# Fitting a nanobody to the side of an SH3 domain-containing protein

A protein surface that mixes greasy side chains, charged groups and a stretch of β-strand poses an awkward chemical problem. A binder gains by shielding the greasy parts from water, but it pays for every polar group that it buries without a partner. Our target, an SH3 domain-containing protein from Bacilli, presents just such a mixture, and the binder is a nanobody of 124 residues.

Target sequence: MQLKVVENHDGEGIFPTFKKGTLVQEPTPCSHYAHWVSVTIDGHSTYISEDYIDGELLNCDYNPTELITKKGEKVQLLLAVYEWALVKNELGAVGWLPFAKLTSCQA

Starting nanobody: ELQLVESGGGLVQAGGSLTVSCAASGRGFSKYFLGWSRQAPGKERELVAGITTYGFAFYADSVKGRFTISRDNAKNTLYLQMNSLKPEDTAMYYCAAYEPGVRLDKLLEEADYWGQGTQVTVSG

Computed backbone of the complex, before any changes:
């Protein structure tokens, strides 16, 4: 499913892919996004959906890297987690964008 | 556990309009990603439309501009408004619910719940 970016997104840098079973430390509810928590994973401060945590461990591989994009770019929607989309651009780069910066490609 | 029941299907003339509904019973409707799929006789099931937990909607190219997906979390109901119907829209229409994070290329394979379907027949 193809979407269009309606607002530039700079992201917060590049994270490694964290493996299933990695310890998730200090989960704190995110004030802006329900079902998301601020965490520390392998010394990296980031955000994750509560649905990816089982007990104190990741239940899947997870890369929180946000995609750097410009208004007007087209992206492929890969999956949706509440207010956030995991997307792939036309160059094959994969990362997170908020749905607030996306629209469907309608005429 | 969530149970899904579609309704509102029927016979309609080409160019006409129809709304199908999907009533959910059980727990947690508001957390699910929801979708409509359809299957015509002798064809594979295809995705028609999807809607995220917070209301972002998307559509197959074949129905863009004619169909509108919506959800009412207070009533536990998913809707598909179908306008400018064509004979090619004739199919059994199914609603589905998905846990957050389901892959979009797997929506036909990885629904956590399916309804039993409602028939839409477009004549003319």
């Amino acid at each position: 499913m193809q979407l269009k970016v309606v607002e530039n997104h700079d992201g917060e840098g590049i994270f490694p892919t964290f493996k299933k079973g990695t310890l998730v430390q200090e989960p704190t509810p995110c004030s802006h996004y329900a079902h998301w928590v601020s965490v520390t994973i392998d010394g990296h401060s980031t955000y994750i959906s509560e649905d990816y945590i089982d007990g104190e461990l990741l239940n899947c591989d997870y890369n929180p890297t946000e995609l750097i994009t410009k208004k007007g770019e087209k992206v492929q929607l890969l999956l949706a987690v509440y207010e956030w989309a995991l997307v792939k651009n036309e160059l094959g780069a994969v990362g997170w964008l908020p749905f607030a910066k996306l629209t469907s490609c309608q005429a | 556990e969530l149970q899904l029941v579609e309704s509102g299907g029927g016979l309609v003339q080409a160019g006409g309009s129809l709304t199908v509904s999907c009533a959910a019973s059980g727990r947690g409707f508001s957390k699910y990603f929801l979708g409509w799929s359809r299957q015509a006789p002798g064809k594979e099931r295809e995705l028609v439309a999807g809607i995220t937990t917070y209301g972002f909607a998307f559509y197959a190219d074949s129905v863009k501009g004619r169909f509108t997906i919506s959800r009412d979390n207070a009533k536990n109901t998913l809707y598909l408004q179908m306008n400018s119907l064509k004979p090619e829209d004739t199919a059994m229409y199914y609603c589905a619910a998905y846990e957050p994070g389901v892959r979009l290329d797997k929506l036909l394979e990885e629904a956590d719940y399916w309804g039993q379907g409602t028939q839409v027949t477009v004549s003319g």

All structures and outcomes here are computed predictions, plausible but untested by experiment. Residues are numbered sequentially along each chain, without an antibody numbering scheme.

The starting nanobody reaches the target with all three of its binding loops, CDR1, CDR2 and CDR3. Each round makes a swap or two in the best design so far, the parent, and compares the result with it.

## 1. Position 53

Glycine in place of Thr53, in CDR2, is predicted to destabilize the complex. The threonine rests against the target's Tyr82, and without it the nanobody has no reliably predicted position on the target. Glycine removes the side chain and loosens the backbone, either of which could be costly. The starting design remains the parent.

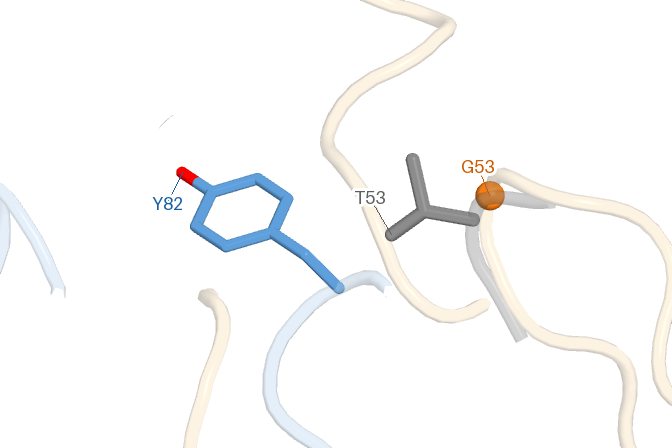
Glycine in place of Thr53 beside the target's Tyr82, with the old side chain in gray, the new residue in orange and the target in blue. These views use one predicted model apiece and draw its polar contacts as dashes; only those that persist from model to model count as bonds in the text.

## 2. Position 54

With arginine in place of Tyr54, the predicted effect is strongly negative. This CDR2 tyrosine lies against the target's Tyr82 and Glu83. Arginine might seem a natural partner for the glutamate, but no dependable binding arrangement emerges. A flexible, charged chain is probably a poor substitute for the flat ring.

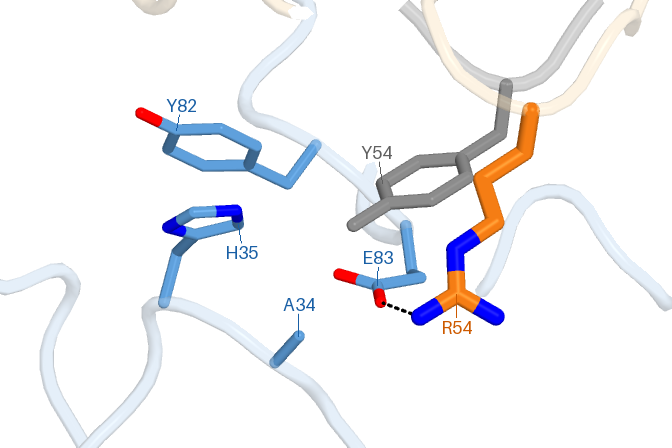
Arginine in place of Tyr54, near the target's His35, Tyr82 and Glu83.

## 3. Positions 54 and 102

Glutamate in place of Tyr54, together with methionine in place of Val102, gives a predicted loss. The first swap gives up the ring and could set an acid beside the target's Glu83. The second lengthens a CDR3 residue that only grazes the target's strand at Leu78, Leu79 and Ala80. The variant's geometry is uncertain, and the two effects cannot be separated.

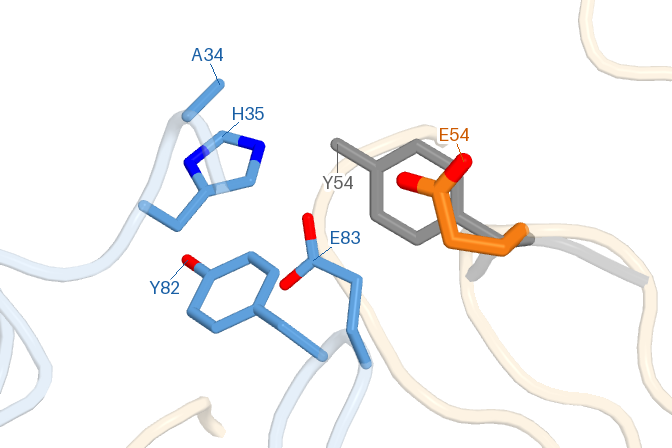
Glutamate in place of Tyr54, shown with the target's His35, Tyr82 and Glu83.

## 4. Position 52

Putting glutamate in place of Thr52 brings a large predicted loss. In the parent, this small CDR2 side chain sits against the target's Phe99. The variant cannot be placed with confidence, but a longer, charged group would plausibly crowd that ring and shed water without finding a polar partner.

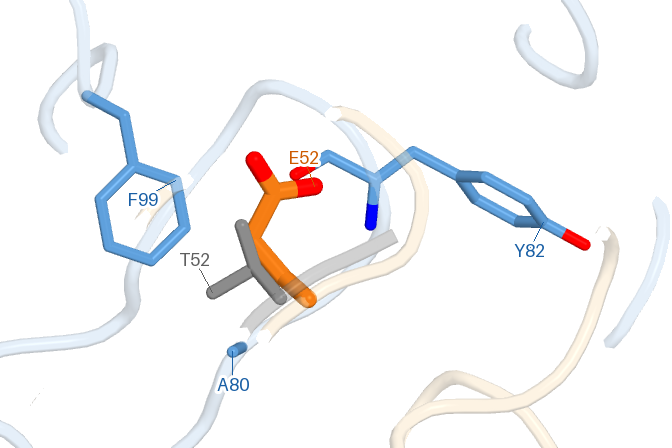
Glutamate in place of Thr52, with the target's Ala80, Tyr82 and Phe99.

## 5. Position 53

Valine in place of Thr53 is predicted to destabilize the complex severely. The two residues have nearly the same shape, with a methyl replacing a hydroxyl, yet the contact with the target's Tyr82 gives way to an unresolved interface. Since glycine also lacks the hydroxyl, that group may matter, although the parent shows no hydrogen bond from it to the target.

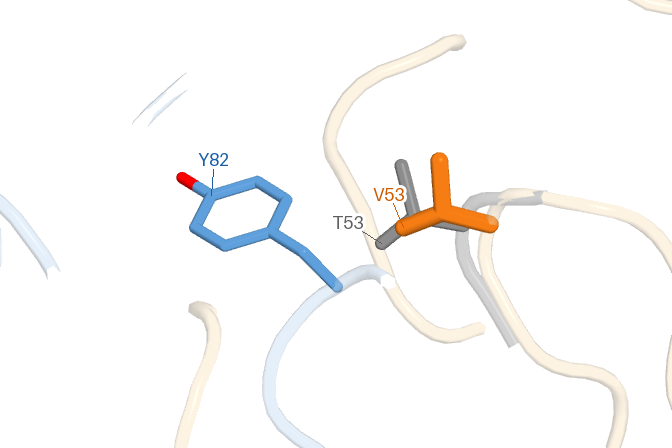
Valine in place of Thr53, next to the target's Tyr82.

## 6. Position 31

For leucine in place of Lys31, in CDR1, the predicted effect is sharply negative. The lysine only brushes the target's Tyr82, and the variant has no trustworthy placement, so contacts do not explain the size of the loss. One possibility is that a positive charge is useful near this site's acidic residues.

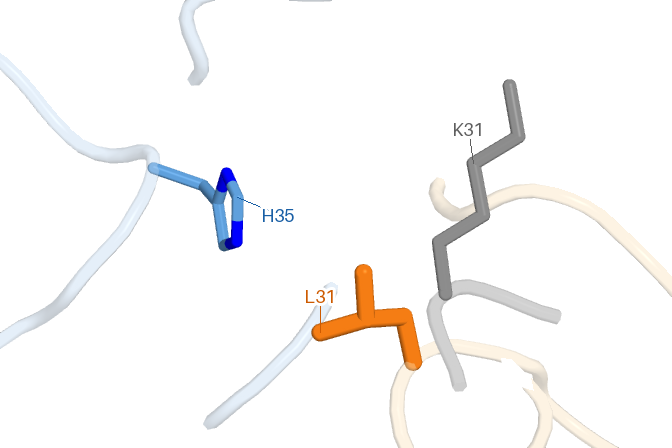
Leucine in place of Lys31, with the target's His35.

## 7. Positions 56 and 103

This round puts tyrosine in place of Phe56 and isoleucine in place of Arg103, for a large predicted loss. Phe56, in CDR2, nestles among the target's Leu3, Phe99, Leu102 and Thr103, while Arg103, in CDR3, skims the target's Leu78 and Leu79. Burying a new hydroxyl in that mostly nonpolar patch could be expensive, but with two swaps and no clear structure, the cause stays open.

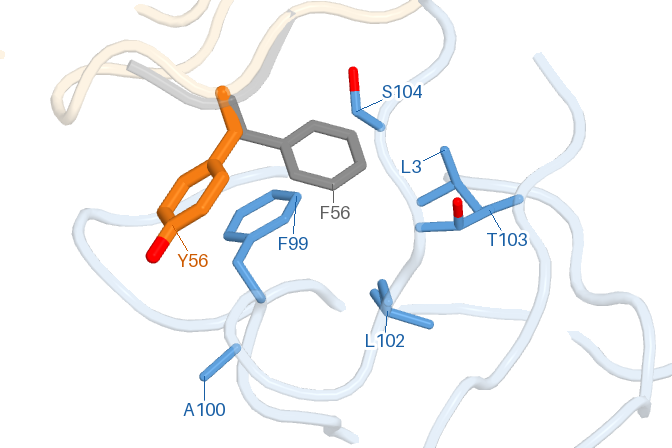
Tyrosine in place of Phe56, among the target's Leu3, Phe99, Leu102 and Thr103.

## 8. Positions 53 and 103

Valine in place of Thr53, now paired with leucine in place of Arg103, is predicted to destabilize the complex greatly. Leucine could in principle suit the target's Leu78 and Leu79, but no convincing fit appears. The valine swap beside the target's Tyr82 is very damaging alone, so this round says little about position 103.

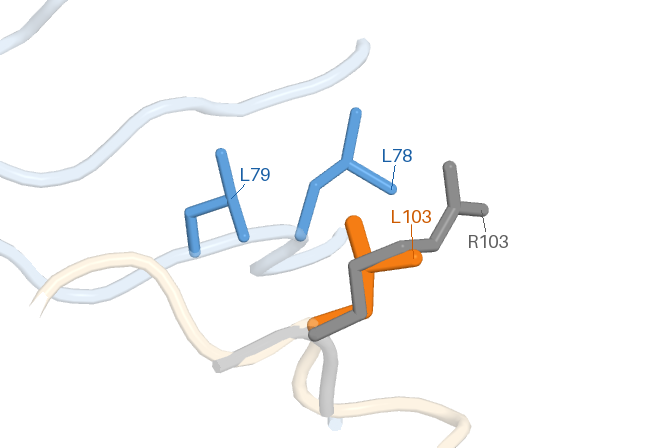
Leucine in place of Arg103, beside the target's Leu78 and Leu79.

## 9. Position 103

With phenylalanine in place of Arg103, the predicted effect is about neutral. The ring settles onto the target's Leu78 and Leu79, which arginine hardly reaches, and the nanobody's Leu104 picks up a contact with the target's Met1. Extra contact does not automatically make a better design, and the parent keeps its arginine.

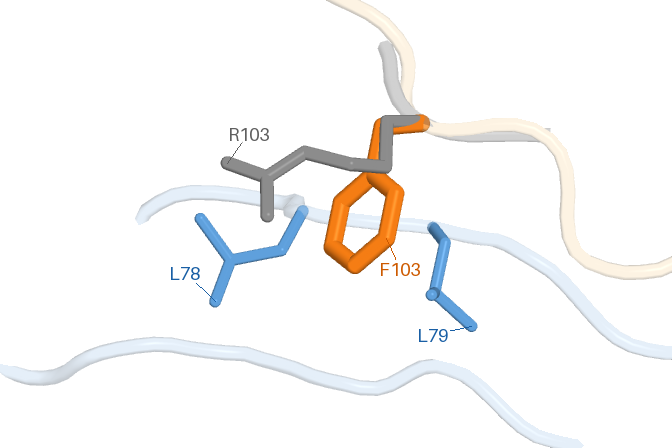
Phenylalanine in place of Arg103, with the target's Leu78 and Leu79.

## 10. Position 100

Phenylalanine in place of Pro100 has a negative predicted effect. The proline leans on the target's Tyr82 and, like any proline, restricts its own backbone. Where the phenylalanine would sit is unclear, but it may be too bulky for this spot, or leave CDR3 less well shaped.

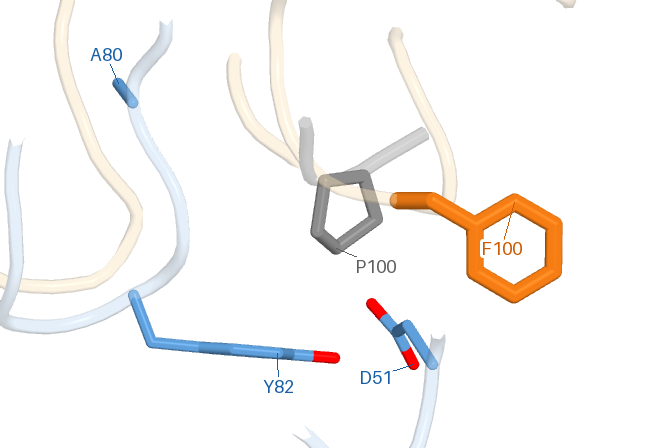
Phenylalanine in place of Pro100, near the target's Asp51, Ala80 and Tyr82.

## 11. Positions 54 and 58

Two CDR2 swaps, phenylalanine in place of Tyr54 and valine in place of Phe58, produce a large predicted loss. One removes the hydroxyl from the ring that meets the target's Tyr82 and Glu83. The other shrinks the side chain covering the target's Met1. The resulting interface is poorly defined, and either swap, or both, could be responsible.

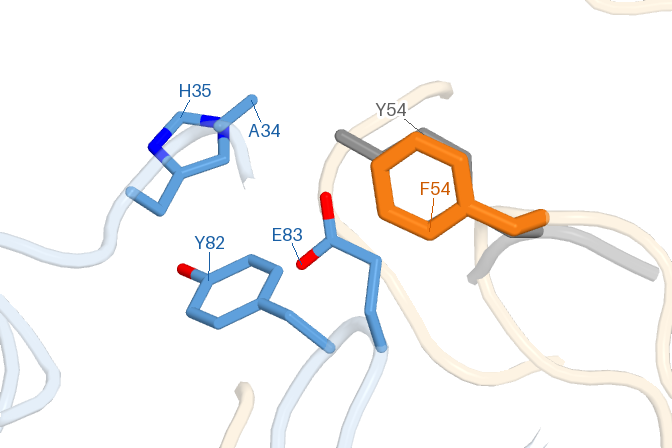
Phenylalanine in place of Tyr54, alongside the target's His35, Tyr82 and Glu83.

## 12. Positions 59 and 101

Phenylalanine in place of Tyr59 and tryptophan in place of Gly101 are together predicted to destabilize the complex. Tyr59, in CDR2, has only glancing contact with the target's Met1, whereas Gly101, in CDR3, forms a backbone-to-backbone hydrogen bond with the target's Ala80. Tryptophan's large double ring may not fit there, though this paired variant offers no reliable structure to check.

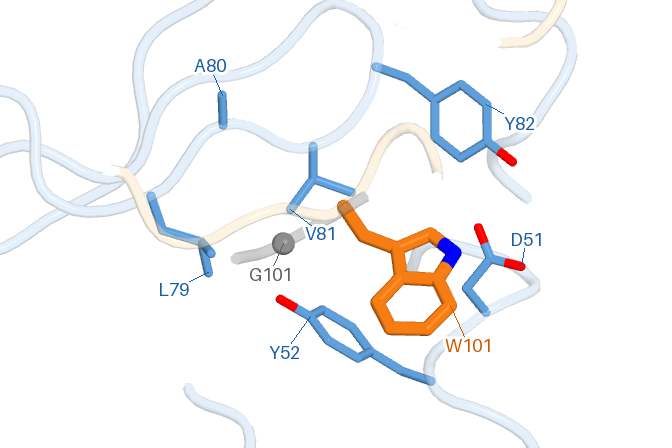
Tryptophan in place of Gly101, with the target's Asp51, Tyr52, Ala80 and Val81.

## 13. Positions 57 and 101

With threonine in place of both Ala57 and Gly101, the predicted effect is strongly negative. Ala57, in CDR2, just reaches the target's Ser104, and Gly101 supplies the backbone bond to the target's Ala80. Each position receives a branched, partly polar side chain that may not suit its surroundings. The binding geometry is unresolved, and neither swap can be singled out.

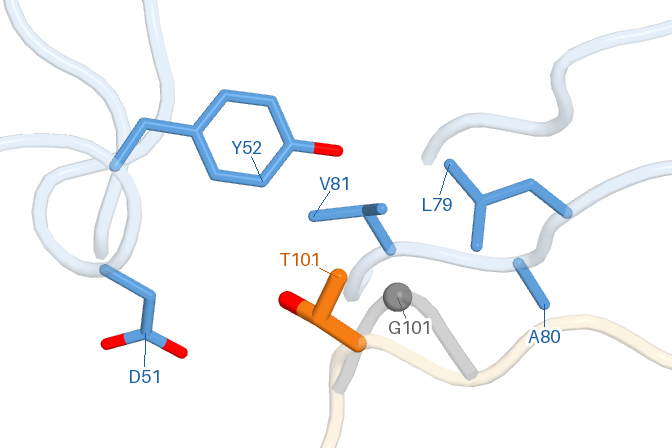
Threonine in place of Gly101, near the target's Asp51, Tyr52, Ala80 and Val81.

## 14. Position 56

Alanine in place of Phe56 leads to a large predicted loss. A lone methyl cannot span the target's Leu3, Phe99, Leu102 and Thr103 as the ring does, and the nanobody no longer finds a well-defined seat. Because this swap stands alone, it points to Phe56 as a hydrophobic anchor. The parent is still the starting design.

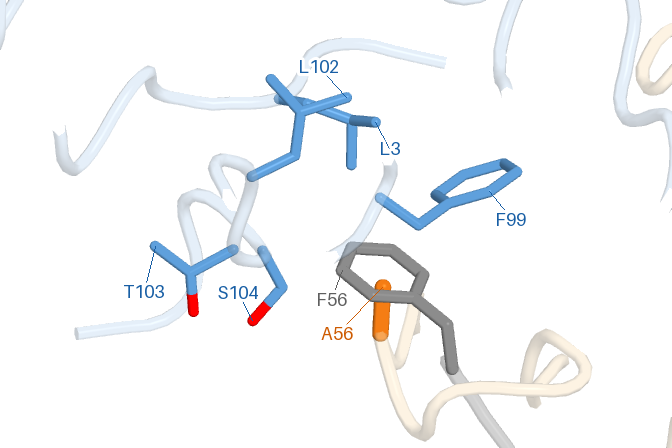
Alanine in place of Phe56, facing the target's Leu3, Phe99, Leu102 and Thr103.

## 15. Position 101

Isoleucine in place of Gly101 is predicted to stabilize the complex greatly. The new side chain presses against the target's Asp51, Tyr52 and Val81. Position 101 gives up its backbone hydrogen bond to the target's Ala80, but the nanobody's Val102 takes over that bond and also rests on the alanine. Pro100, on the other side in CDR3, gains contact with the target's Asp51.

The loop apparently adjusts, adding packing while keeping its hold on the strand. Tryptophan may be too large for this and threonine too polar, although both come with a second swap that clouds the comparison. The Ile101 variant becomes the parent.

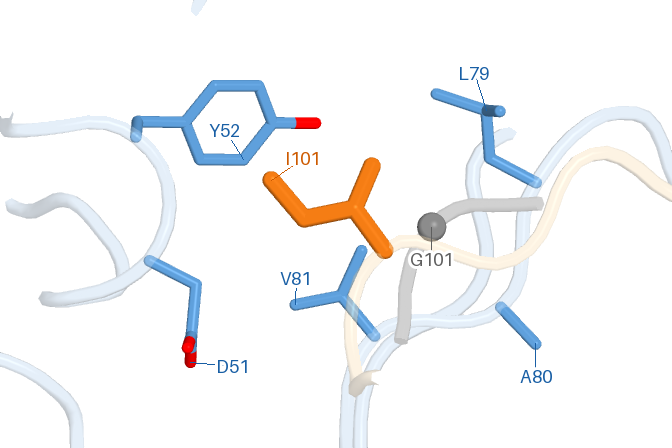
Isoleucine in place of Gly101, with the target's Asp51, Tyr52, Ala80 and Val81.

## 16. Positions 31 and 53

Arginine in place of Lys31, combined with serine in place of Thr53, gives a predicted gain. In the parent, the lysine lightly touches the target's His35 and Tyr82, while the arginine lightly touches its Asp51 and Tyr82. Serine makes less contact with that tyrosine than threonine does.

These faint contacts do not settle which swap helps. Still, the pair preserves the positive charge at 31 and the hydroxyl at 53, the features removed by the earlier unfavorable swaps there. Both changes carry forward.

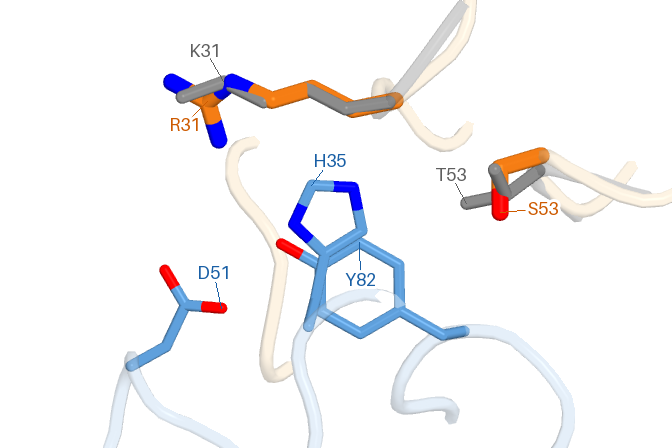
Arginine in place of Lys31 and serine in place of Thr53, with the target's His35, Asp51 and Tyr82.

## 17. Position 104

Lysine in place of Leu104 has a strongly negative predicted effect. This CDR3 leucine lies along the target's Leu77, Leu78, Leu79 and Ala80, and its backbone hydrogen-bonds to that of Leu78. The variant yields no credible arrangement, probably because a charged amine is badly matched to such a greasy stretch. The parent is unchanged.

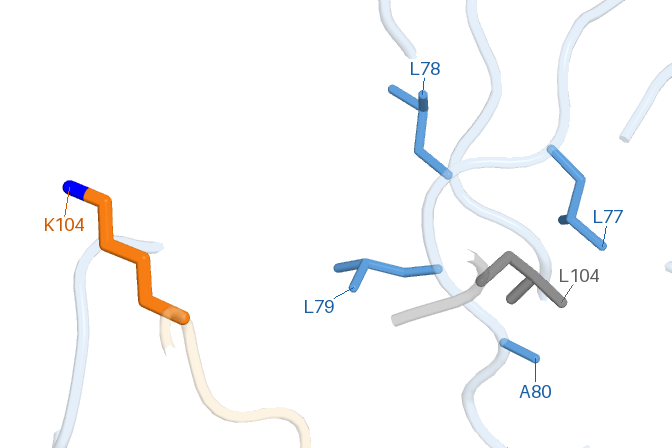
Lysine in place of Leu104, overlaid on the parent's pose beside the target's Leu77, Leu78, Leu79 and Ala80.

## 18. Position 104

Isoleucine in place of Leu104 is predicted to stabilize the complex. It retains the contacts with the target's Leu77, Leu78 and Leu79, along with the backbone bond, but no longer sits against Ala80. Elsewhere, the nanobody's Glu99 comes close to the target's Asp51, normally an unfavorable meeting of like charges.

The contacts do not account for the gain. Isoleucine's preference for extended backbones might help it lie alongside a strand. The swap is kept.

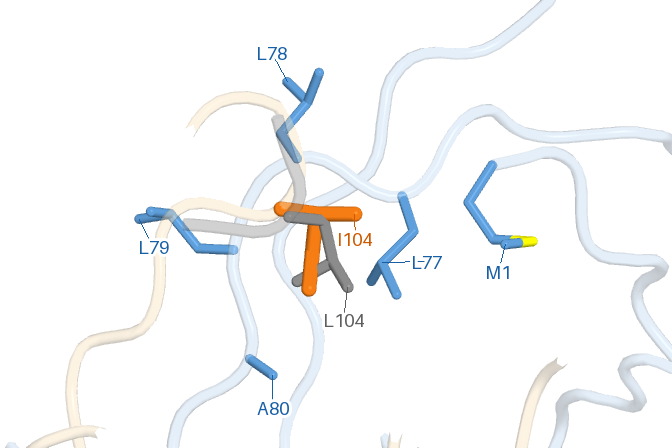
Isoleucine in place of Leu104, with the target's Leu77, Leu78, Leu79 and Ala80.

## The resulting design

The best design is the one from round 18, carrying Arg31, Ser53, Ile101 and Ile104. It shows a large predicted gain over the start and has a confidently modelled interface. In this model, Arg31 forms a salt bridge with the target's Asp51, lies against its His35 and Tyr82, and hydrogen-bonds to that tyrosine.

Final nanobody: ELQLVESGGGLVQAGGSLTVSCAASGRGFSRYFLGWSRQAPGKERELVAGITSYGFAFYADSVKGRFTISRDNAKNTLYLQMNSLKPEDTAMYYCAAYEPIVRIDKLLEEADYWGQGTQVTVSG

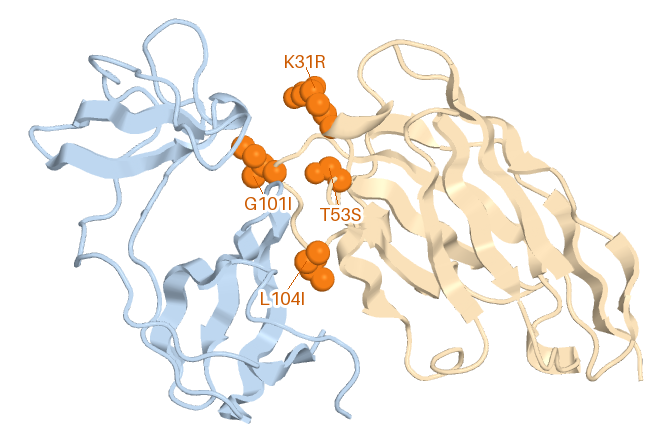
The whole final complex, with the target in pale blue, the nanobody in pale orange and the side chains that differ from the start as orange spheres.

## What this target wants

The predictions favor a CDR3 that combines backbone hydrogen bonds with branched, nonpolar side chains. The nanobody's Val102 and Ile104 pair with the target's strand at Ala80 and Leu78, respectively. Isoleucine at 101, the source of the largest predicted gain, covers the target's Asp51, Tyr52 and Val81, and isoleucine at 104 suits its run of leucines. Proline is preferred to phenylalanine at 100, while 103 accepts either arginine or phenylalanine.

In CDR2, they favor phenylalanine at 56 for the patch around the target's Phe99, tyrosine at 54 against the target's Tyr82 and Glu83, and a small, uncharged threonine at 52. Position 53 appears to want a small side chain with a hydroxyl, and position 31 in CDR1 a positive charge. The nanobody's Phe33 and Phe58 add packing on the target's Ala80 and Met1, though neither is tested alone.

The predictions argue against adding charge at 52, 54 or 104, stripping the ring from 56, or removing the polar groups at 31 and 53, however minor their contacts may look.